Q: What surface of the target does this minibinder cover? The target is a fascin-like domain-containing protein from Penicillium, possibly just one domain of it.

Target: MKATFGLGLGALAALCQSVYGLEDGAYTIDSVISGGTEALTDYRQPGVPLEFAQNQRNEYQTWKFQETEKGSSNDKYFLIQSTAGTFLNCGTEKGSACVTSDSPQAFLPEFAGNGKYQLVVEGSGYFLNANYKGQLMLAAYDTTDNELFFLSPAEQ

Starting binder: SERERRERLSRLLNELERASGDEAKRLLQQLRPFLGDERLRNEAMRRIHRLVRQGRISEETVRRYAEQ

Backbone model:
Amino acid sequence: MKATFGLGLGALAALCQSVYGLEDGAYTIDSVISGGTEALTDYRQPGVPLEFAQNQRNEYQTWKFQETEKGSSNDKYFLIQSTAGTFLNCGTEKGSACVTSDSPQAFLPEFAGNGKYQLVVEGSGYFLNANYKGQLMLAAYDTTDNELFFLSPAEQ
Amino acid sequence: SERERRERLSRLLNELERASGDEAKRLLQQLRPFLGDERLRNEAMRRIHRLVRQGRISEETVRRYAEQ
């Protein structure tokens, strides 16, 4: 019996996400500046700046991406929710900290190569940036790893 | 208005996506009025870098016009 079946399903799913854009689902949001070892963590404190912490792939680090009606075939926008049902919300101004909130916000995951994504707040002109304090905020476009994230599928 | 400027930028970037050679260079020059606004510059850079990743425009072409 040849082992021709095991690689096809998992590899094809990963390739589809890379080529055809991000799919609806649950993900961890892992900072590239940590080498992917720290994930955005919801401590269940709405309105308090969110932080990155060592990725344990638990429910506090799992975010549901759900495509919105906004956007186009080239720019798909997502609502991003914690497992508590609150929304990721980063405001619209440079330097604004990302929090969880009852107010939804749409994000554009822009594939940046090598499994990495930028995350852009719809209509804002600013990018999510993981700073050296382990917080997430809006910043201008730059070329650093601070504005890059791995979006890793999570079970749920 | 800012919305109108964003729409004009979007149309220009869509046209750049389909352009090649000298047409692409001409369209890049038309981006200059938008680069003074930080939000519009950020959007333009995102879209242009997407085109570079897709092989639709060269990195050298973009760098040359960004330096002007």
């Amino acid at each position: 019996m040849k082992a021709t079946f095991g690689l096809g399903l998992g590899a094809l799913a990963a390739l589809c996400q890379s080529v055809y854009g991000l799919e609806d689902g649950a993900y961890t949001i892992d900072s590239v500046i940590s080498g992917g070892t720290e994930a955005l963590t919801d401590y269940r404190q709405p309105g308090v700046p969110l932080e990155f912490a060592q990725n344990q792939r638990n429910e506090y680090q799992t975010w549901k991406f759900q495509e919105t009606e906004k956007g186009s075939s080239n720019d798909k926008y997502f609502l991003i929710q914690s497992t508590a049902g609150t929304f990721l919300n980063c405001g619209t101004e440079k330097g604004s900290a990302c929090v969880t909130s009852d107010s939804p916000q749409a994000f554009l995951p822009e594939f940046a190569g090598n499994g990495k994504y930028q995350l852009v707040v719809e209509g804002s002109g600013y990018f999510l940036n993981a700073n050296y304090k382990g917080q997430l905020m809006l910043a201008a476009y730059d070329t650093t790893d601070n504005e890059l994230f791995f979006l890793s599928p999570a079970e749920q | 208005s800012e919305r109108e400027r964003r729409e004009r930028l979007s149309r220009l970037l869509n046209e750049l996506e389909r352009a090649s050679g000298d047409e692409a260079k001409r369209l890049l020059q038309q981006l200059r009025p938008f680069l003074g606004d930080e939000r519009l510059r950020n959007e333009a850079m995102r879209r242009i870098h997407r085109l570079v990743r897709q092989g639709r425009i060269s990195e050298e072409t973009v760098r040359r016009y960004a330096e002007q």

A: It covers a patch of strands and loops, with acidic Asp75 and Glu110 in one part, aromatic Tyr126, Phe127 and Tyr141 in another, and Lys94 beside Tyr126. The binder meets it with its third helix. Every structure and binding effect here is computed, not measured in a laboratory.

Q: What does R8E/S58T/R63E/Y65D do in the first round?

A: Computed binding goes down, so the starting design remains the incumbent, the best so far. These binder positions lie in helix 1, a loop and helix 4, and none holds a steady contact with the target before or after. The binder becomes more negative, but the contacts don't explain the drop.

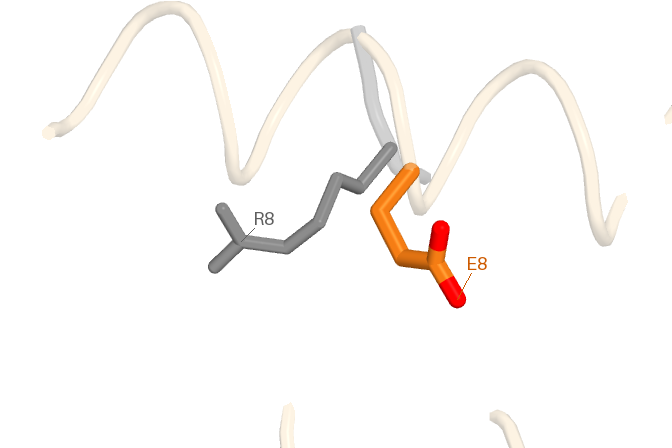
R8E, with no target residue near enough to draw; close-ups show the old side chain in gray, the new in orange and target residues in blue. Throughout, dashed lines are the polar contacts of just the one model drawn; the discussion ignores those that don't recur across predictions.

Q: What about S10R/E67L?

A: Computed binding goes up, and this becomes the incumbent. The positions, in helices 1 and 4, stay clear of the target, so any effect is presumably indirect. Elsewhere, binder Arg50 gains a hydrogen bond to the target's Asn74 backbone, while binder Arg39 and Asn42 lose theirs to the Ser124 and Gly125 backbones, and Asn42 leaves Ala140. These shifts don't clearly account for the gain.

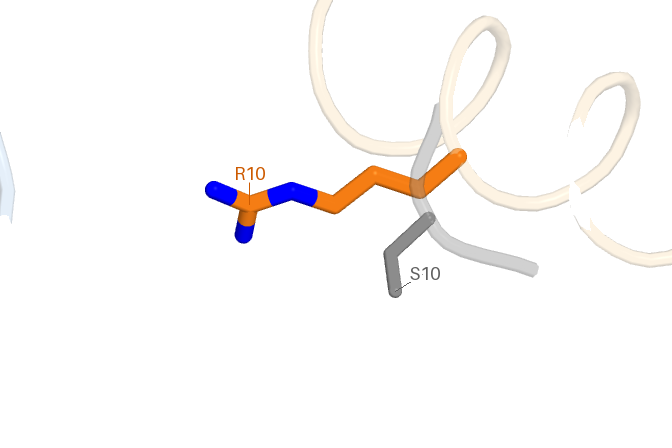
S10R, with no target residue close enough to be drawn.

Q: How does E38I/N42W/R50T/R53Y fare, all in helix 3?

A: Computed binding goes down sharply, and the binder has no reliable placement. In the incumbent, Glu38 forms a salt bridge with target Lys94, Asn42 hydrogen-bonds to the target's Tyr141 backbone, Arg50 pairs with target Asp75 and Glu110, and Arg53 also pairs with Glu110. The replacements remove those charges and put a bulky ring at 42, so no single mutation can be blamed.

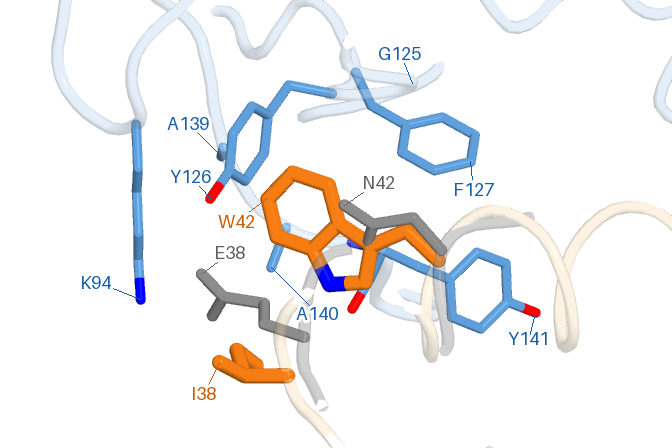
N42W and E38I laid onto the earlier pose, near target Lys94, Tyr126, Phe127 and Tyr141.

Q: And D37N/E38D?

A: Computed binding holds about level, and the incumbent stays. Binder loop position 37 has no steady contact either way. The shorter Asp38 keeps the salt bridge to target Lys94 and the contact with Ala140, but loses the hydrogen bond to Tyr126. Binder Asn42 regains its bond to Gly125, and Arg46 leaves Phe127. The charge at 38 may matter more than its reach.

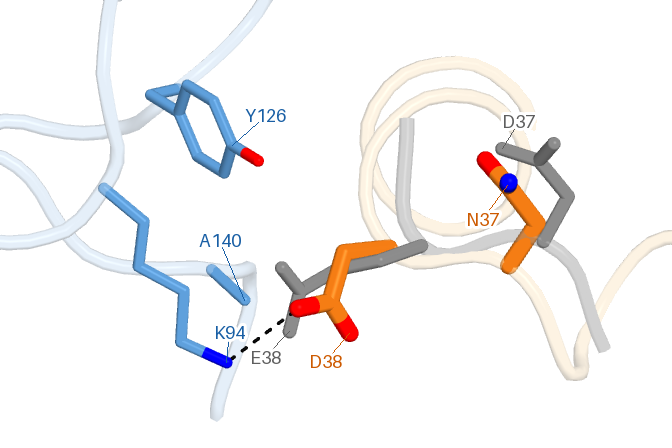
E38D and D37N, with target Lys94, Tyr126 and Ala140.

Q: What comes of E38D/N42F/R46T/R53I?

A: Down goes computed binding, by a wide margin, with no dependable pose. Asp38 was tolerated in the previous round, which points to the other mutations. Binder Arg46 pairs with target Asp75 and Glu110 and lies against Leu108 and Phe127, and threonine has neither its charge nor its length. Phe42 and Ile53 also give up side-chain hydrogen bonding.

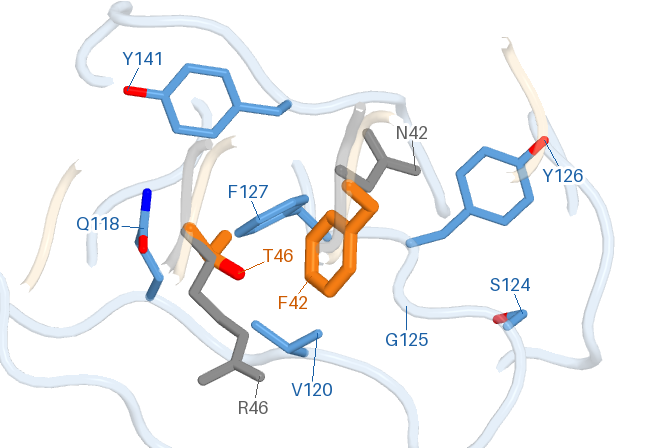
N42F and R46T laid onto the earlier pose, near target Val120, Gly125, Phe127 and Tyr141.

Q: What happens with N42Y/R53N?

A: Computed binding goes far down, and the placement becomes uncertain. Binder Asn42 nestles against target Gly125 and Phe127, where tyrosine may be too large. Binder Arg53 reaches Glu110, bonds to the Phe111 backbone and rests on Ala112, and a short, neutral asparagine is unlikely to do all that.

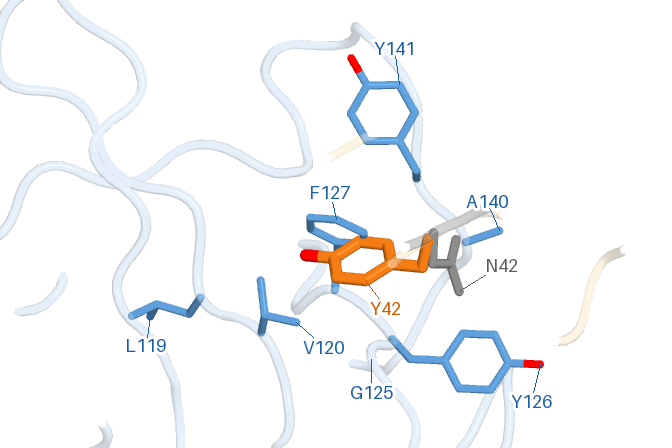
N42Y laid onto the earlier pose, among target Gly125, Tyr126, Phe127 and Tyr141.

Q: And N42I/R46Y?

A: Again computed binding goes down steeply, without a trustworthy pose. Isoleucine is near asparagine in size, but its side chain cannot hydrogen-bond to the target's Tyr141 backbone. Tyrosine at binder position 46 offers a greasy surface but no positive charge for Asp75 and Glu110. Either loss could be responsible.

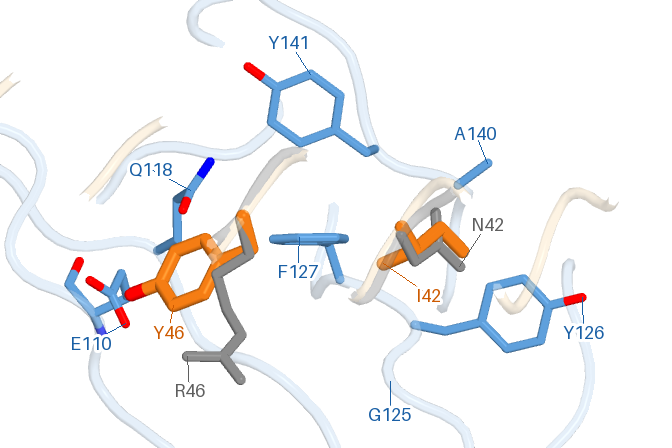
R46Y and N42I laid onto the earlier pose, near target Glu110, Gln118, Phe127 and Tyr141.

Q: Where does E38W/R50E lead?

A: Computed binding goes down heavily, and no settled complex emerges. Tryptophan at binder position 38 cannot form the salt bridge with target Lys94. Glutamate at 50 puts a negative charge where arginine paired with target Asp75 and Glu110, probably turning attraction into repulsion.

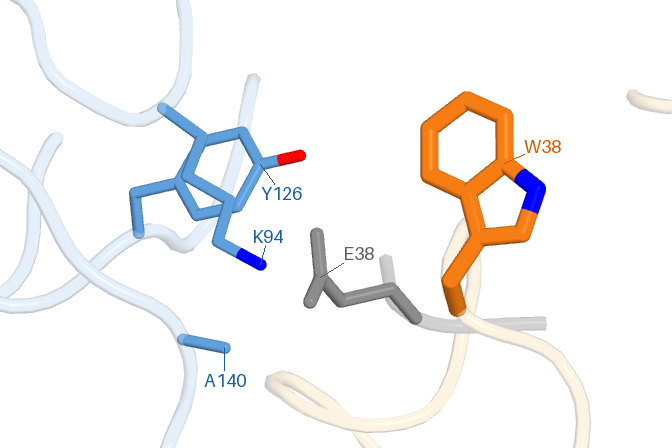
E38W laid onto the earlier pose, with target Lys94, Tyr126 and Ala140.

Q: What is the result of E38D/R39Q/I48T/H49Y?

A: Computed binding goes up, and all these helix 3 mutations enter the incumbent. Asp38 keeps the salt bridge with target Lys94. Arg39 had paired with target Glu93 and bonded to the Thr92 backbone, whereas Gln39 simply rests against Ser124 and Tyr126. Position 48 makes no steady contact either way. His49 had hydrogen-bonded to and leaned on target Tyr141, which Tyr49 only grazes. Binder Asn42 recovers its bond to the Gly125 backbone, but that also happened in round 4 without benefit, so the contacts leave the gain unexplained.

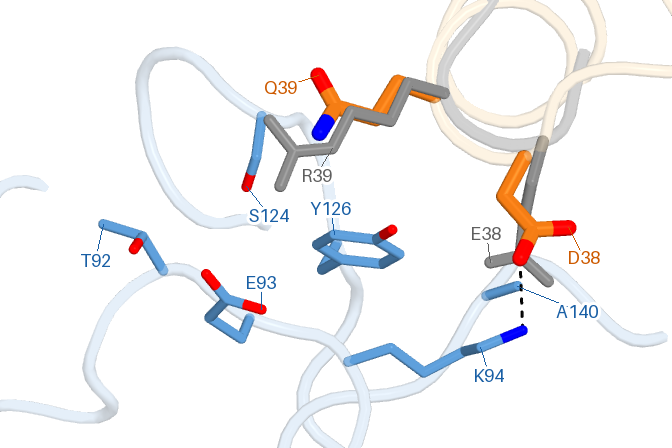
E38D and R39Q, with target Thr92, Glu93, Lys94, Ser124 and Tyr126.

Q: How about E17D/N42A/M45F/R50A?

A: Computed binding goes down a long way, and the pose is no longer credible. Binder Glu17, in helix 1, has no steady target contact. Alanines strip away Asn42's bonds to the target's Gly125 and Tyr141 backbones and Arg50's salt bridges, while a rigid ring replaces the flexible Met45 against Tyr141. Since alanine is small, crowding at 42 cannot explain every drop involving that position.

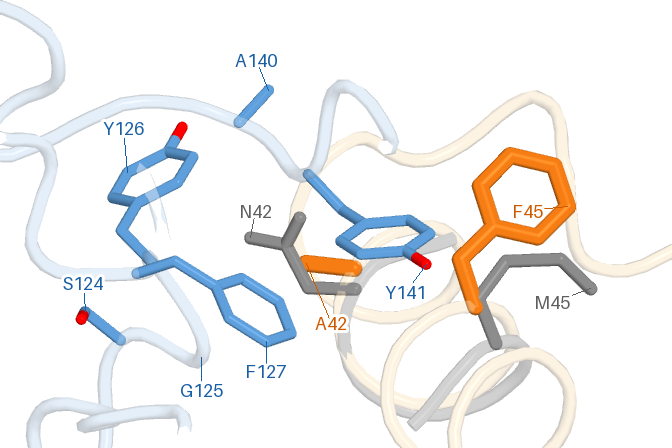
N42A and M45F, with target Gly125, Tyr126, Phe127 and Tyr141.

Q: What does R50E/R53T give?

A: It sends computed binding far down, with no firm placement. Both binder arginines pair with target Glu110, and Arg50 also holds Asp75 and the Asn74 backbone. An acid and a short neutral residue probably suit this negative patch poorly.

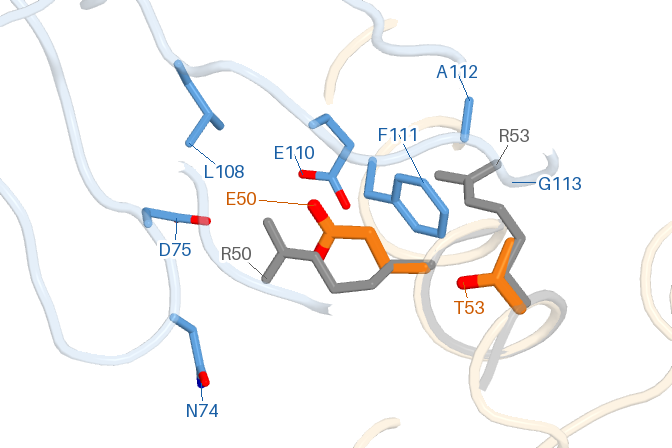
R53T and R50E laid onto the earlier pose, near target Asn74, Asp75, Glu110 and Phe111.

Q: And R41L/R50Y?

A: Computed binding goes down sharply, leaving the pose in doubt. In the incumbent, Arg41 of helix 3 hydrogen-bonds to the target's Tyr141 backbone, which a leucine side chain cannot do. Tyrosine at 50 keeps some bulk but offers no charge to Asp75 and Glu110.

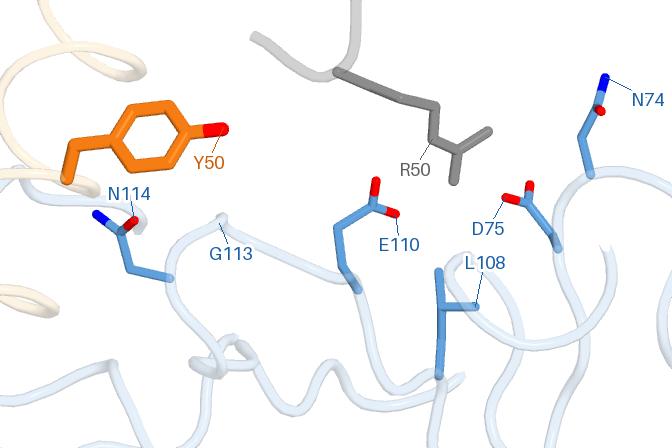
R50Y laid onto the earlier pose, near target Asn74, Asp75 and Glu110.

Q: What follows from D38I/R41S?

A: Computed binding goes down greatly, and the binder finds no convincing position. Ile38 cannot pair with target Lys94, and Ser41 is probably too short to reach the Tyr141 backbone. The binder's arginines facing the acidic patch are all intact, so they alone seem insufficient.

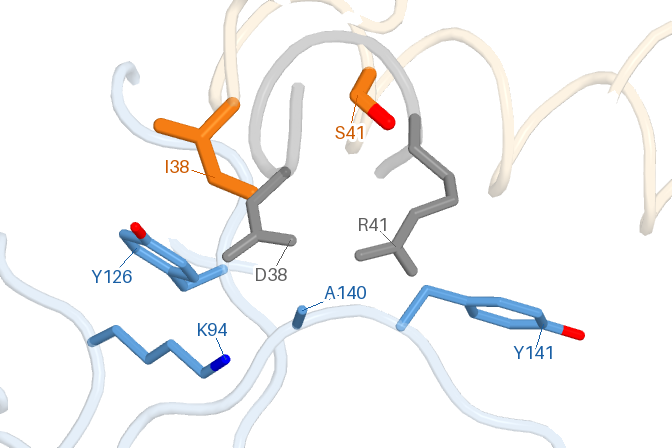
D38I and R41S, with target Lys94, Tyr126, Ala140 and Tyr141.

Q: How does Q39N/R50L do?

A: Computed binding goes down steeply, with no reliable pose. Shortening binder Gln39 may loosen its contact with target Ser124 and Tyr126. The more drastic change is leucine at 50, a hydrocarbon facing Asp75 and Glu110. That is the likelier cause, though this round doesn't isolate it.

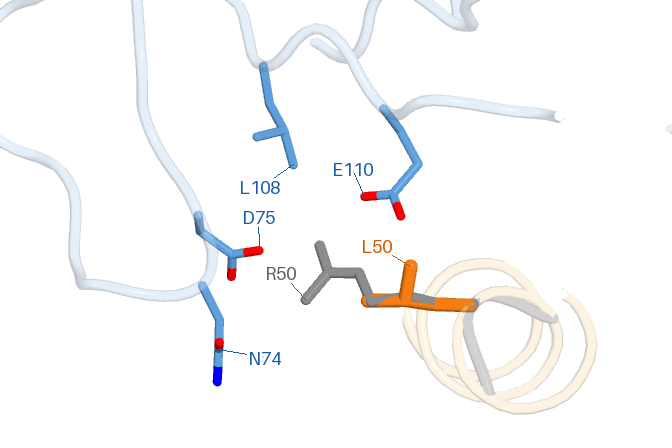
R50L laid onto the earlier pose, near target Asn74, Asp75, Leu108 and Glu110.

Q: What about L13I/Y49H?

A: Computed binding goes down, and the incumbent stays. Binder His49 restores the hydrogen bond and close contact with target Tyr141, while position 13 in helix 1 has no steady contact before or after. The contacts don't explain this. Tyrosine may be preferable at 49, or the branched Ile13 may disturb the binder's fold.

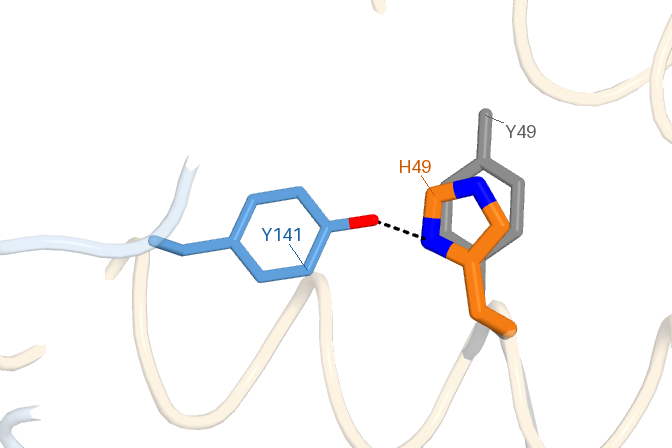
Y49H, with target Tyr141.

Q: And R41Q/R46Q?

A: Computed binding goes far down, and the complex cannot be placed with confidence. Glutamine can still donate hydrogen bonds, but it is shorter than arginine and neutral. That may cost binder position 41 its reach to the target's Tyr141 backbone, and it denies position 46 its salt bridges with Asp75 and Glu110.

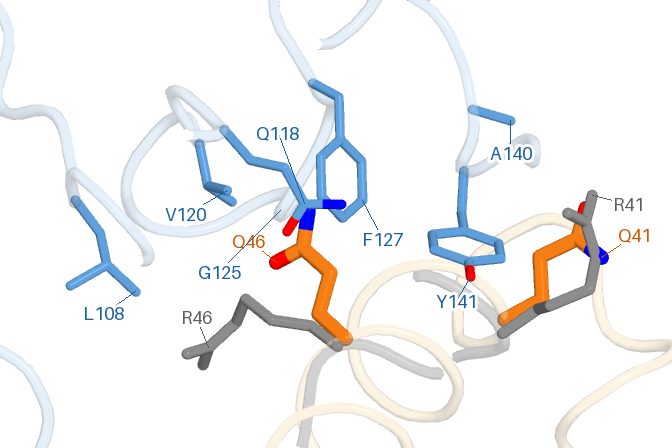
R46Q and R41Q laid onto the earlier pose, near target Leu108, Val120, Phe127 and Tyr141.

Q: Which design is best overall?

A: It is the one from round 9, carrying S10R/E38D/R39Q/I48T/H49Y/E67L. Its computed binding is far above the start's, and its interface is predicted with confidence.

Final binder: SERERRERLRRLLNELERASGDEAKRLLQQLRPFLGDDQLRNEAMRRTYRLVRQGRISEETVRRYALQ

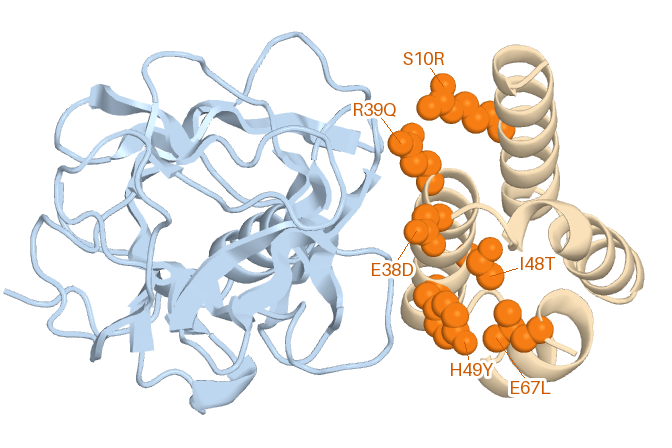
The final complex, with the target in pale blue, the binder in pale orange and side chains that differ from the start as orange spheres.

Q: What does this target want from a binder?

A: The predictions favor a helix with long, positive side chains at binder positions 46, 50 and 53, facing the target's acidic patch of Asp75 and Glu110. They favor an acid at 38 for target Lys94, either aspartate or glutamate. Among the aromatics, they favor a small hydrogen-bonding residue, Asn42, for the target's Gly125 and Tyr141 backbones, with binder Arg41 also reaching Tyr141 and Met45 lying against it. Neutral Gln39 and Tyr49 are acceptable at the edge of this interface.

They disfavor neutralizing or reversing the charges at 38, 41, 46, 50 and 53, and swapping Asn42 for a ring or a nonpolar residue. These mutations always came in groups, so each position's importance is an inference. Positions away from the target also appear to shift computed binding, and an added hydrogen bond is no guarantee that it goes up.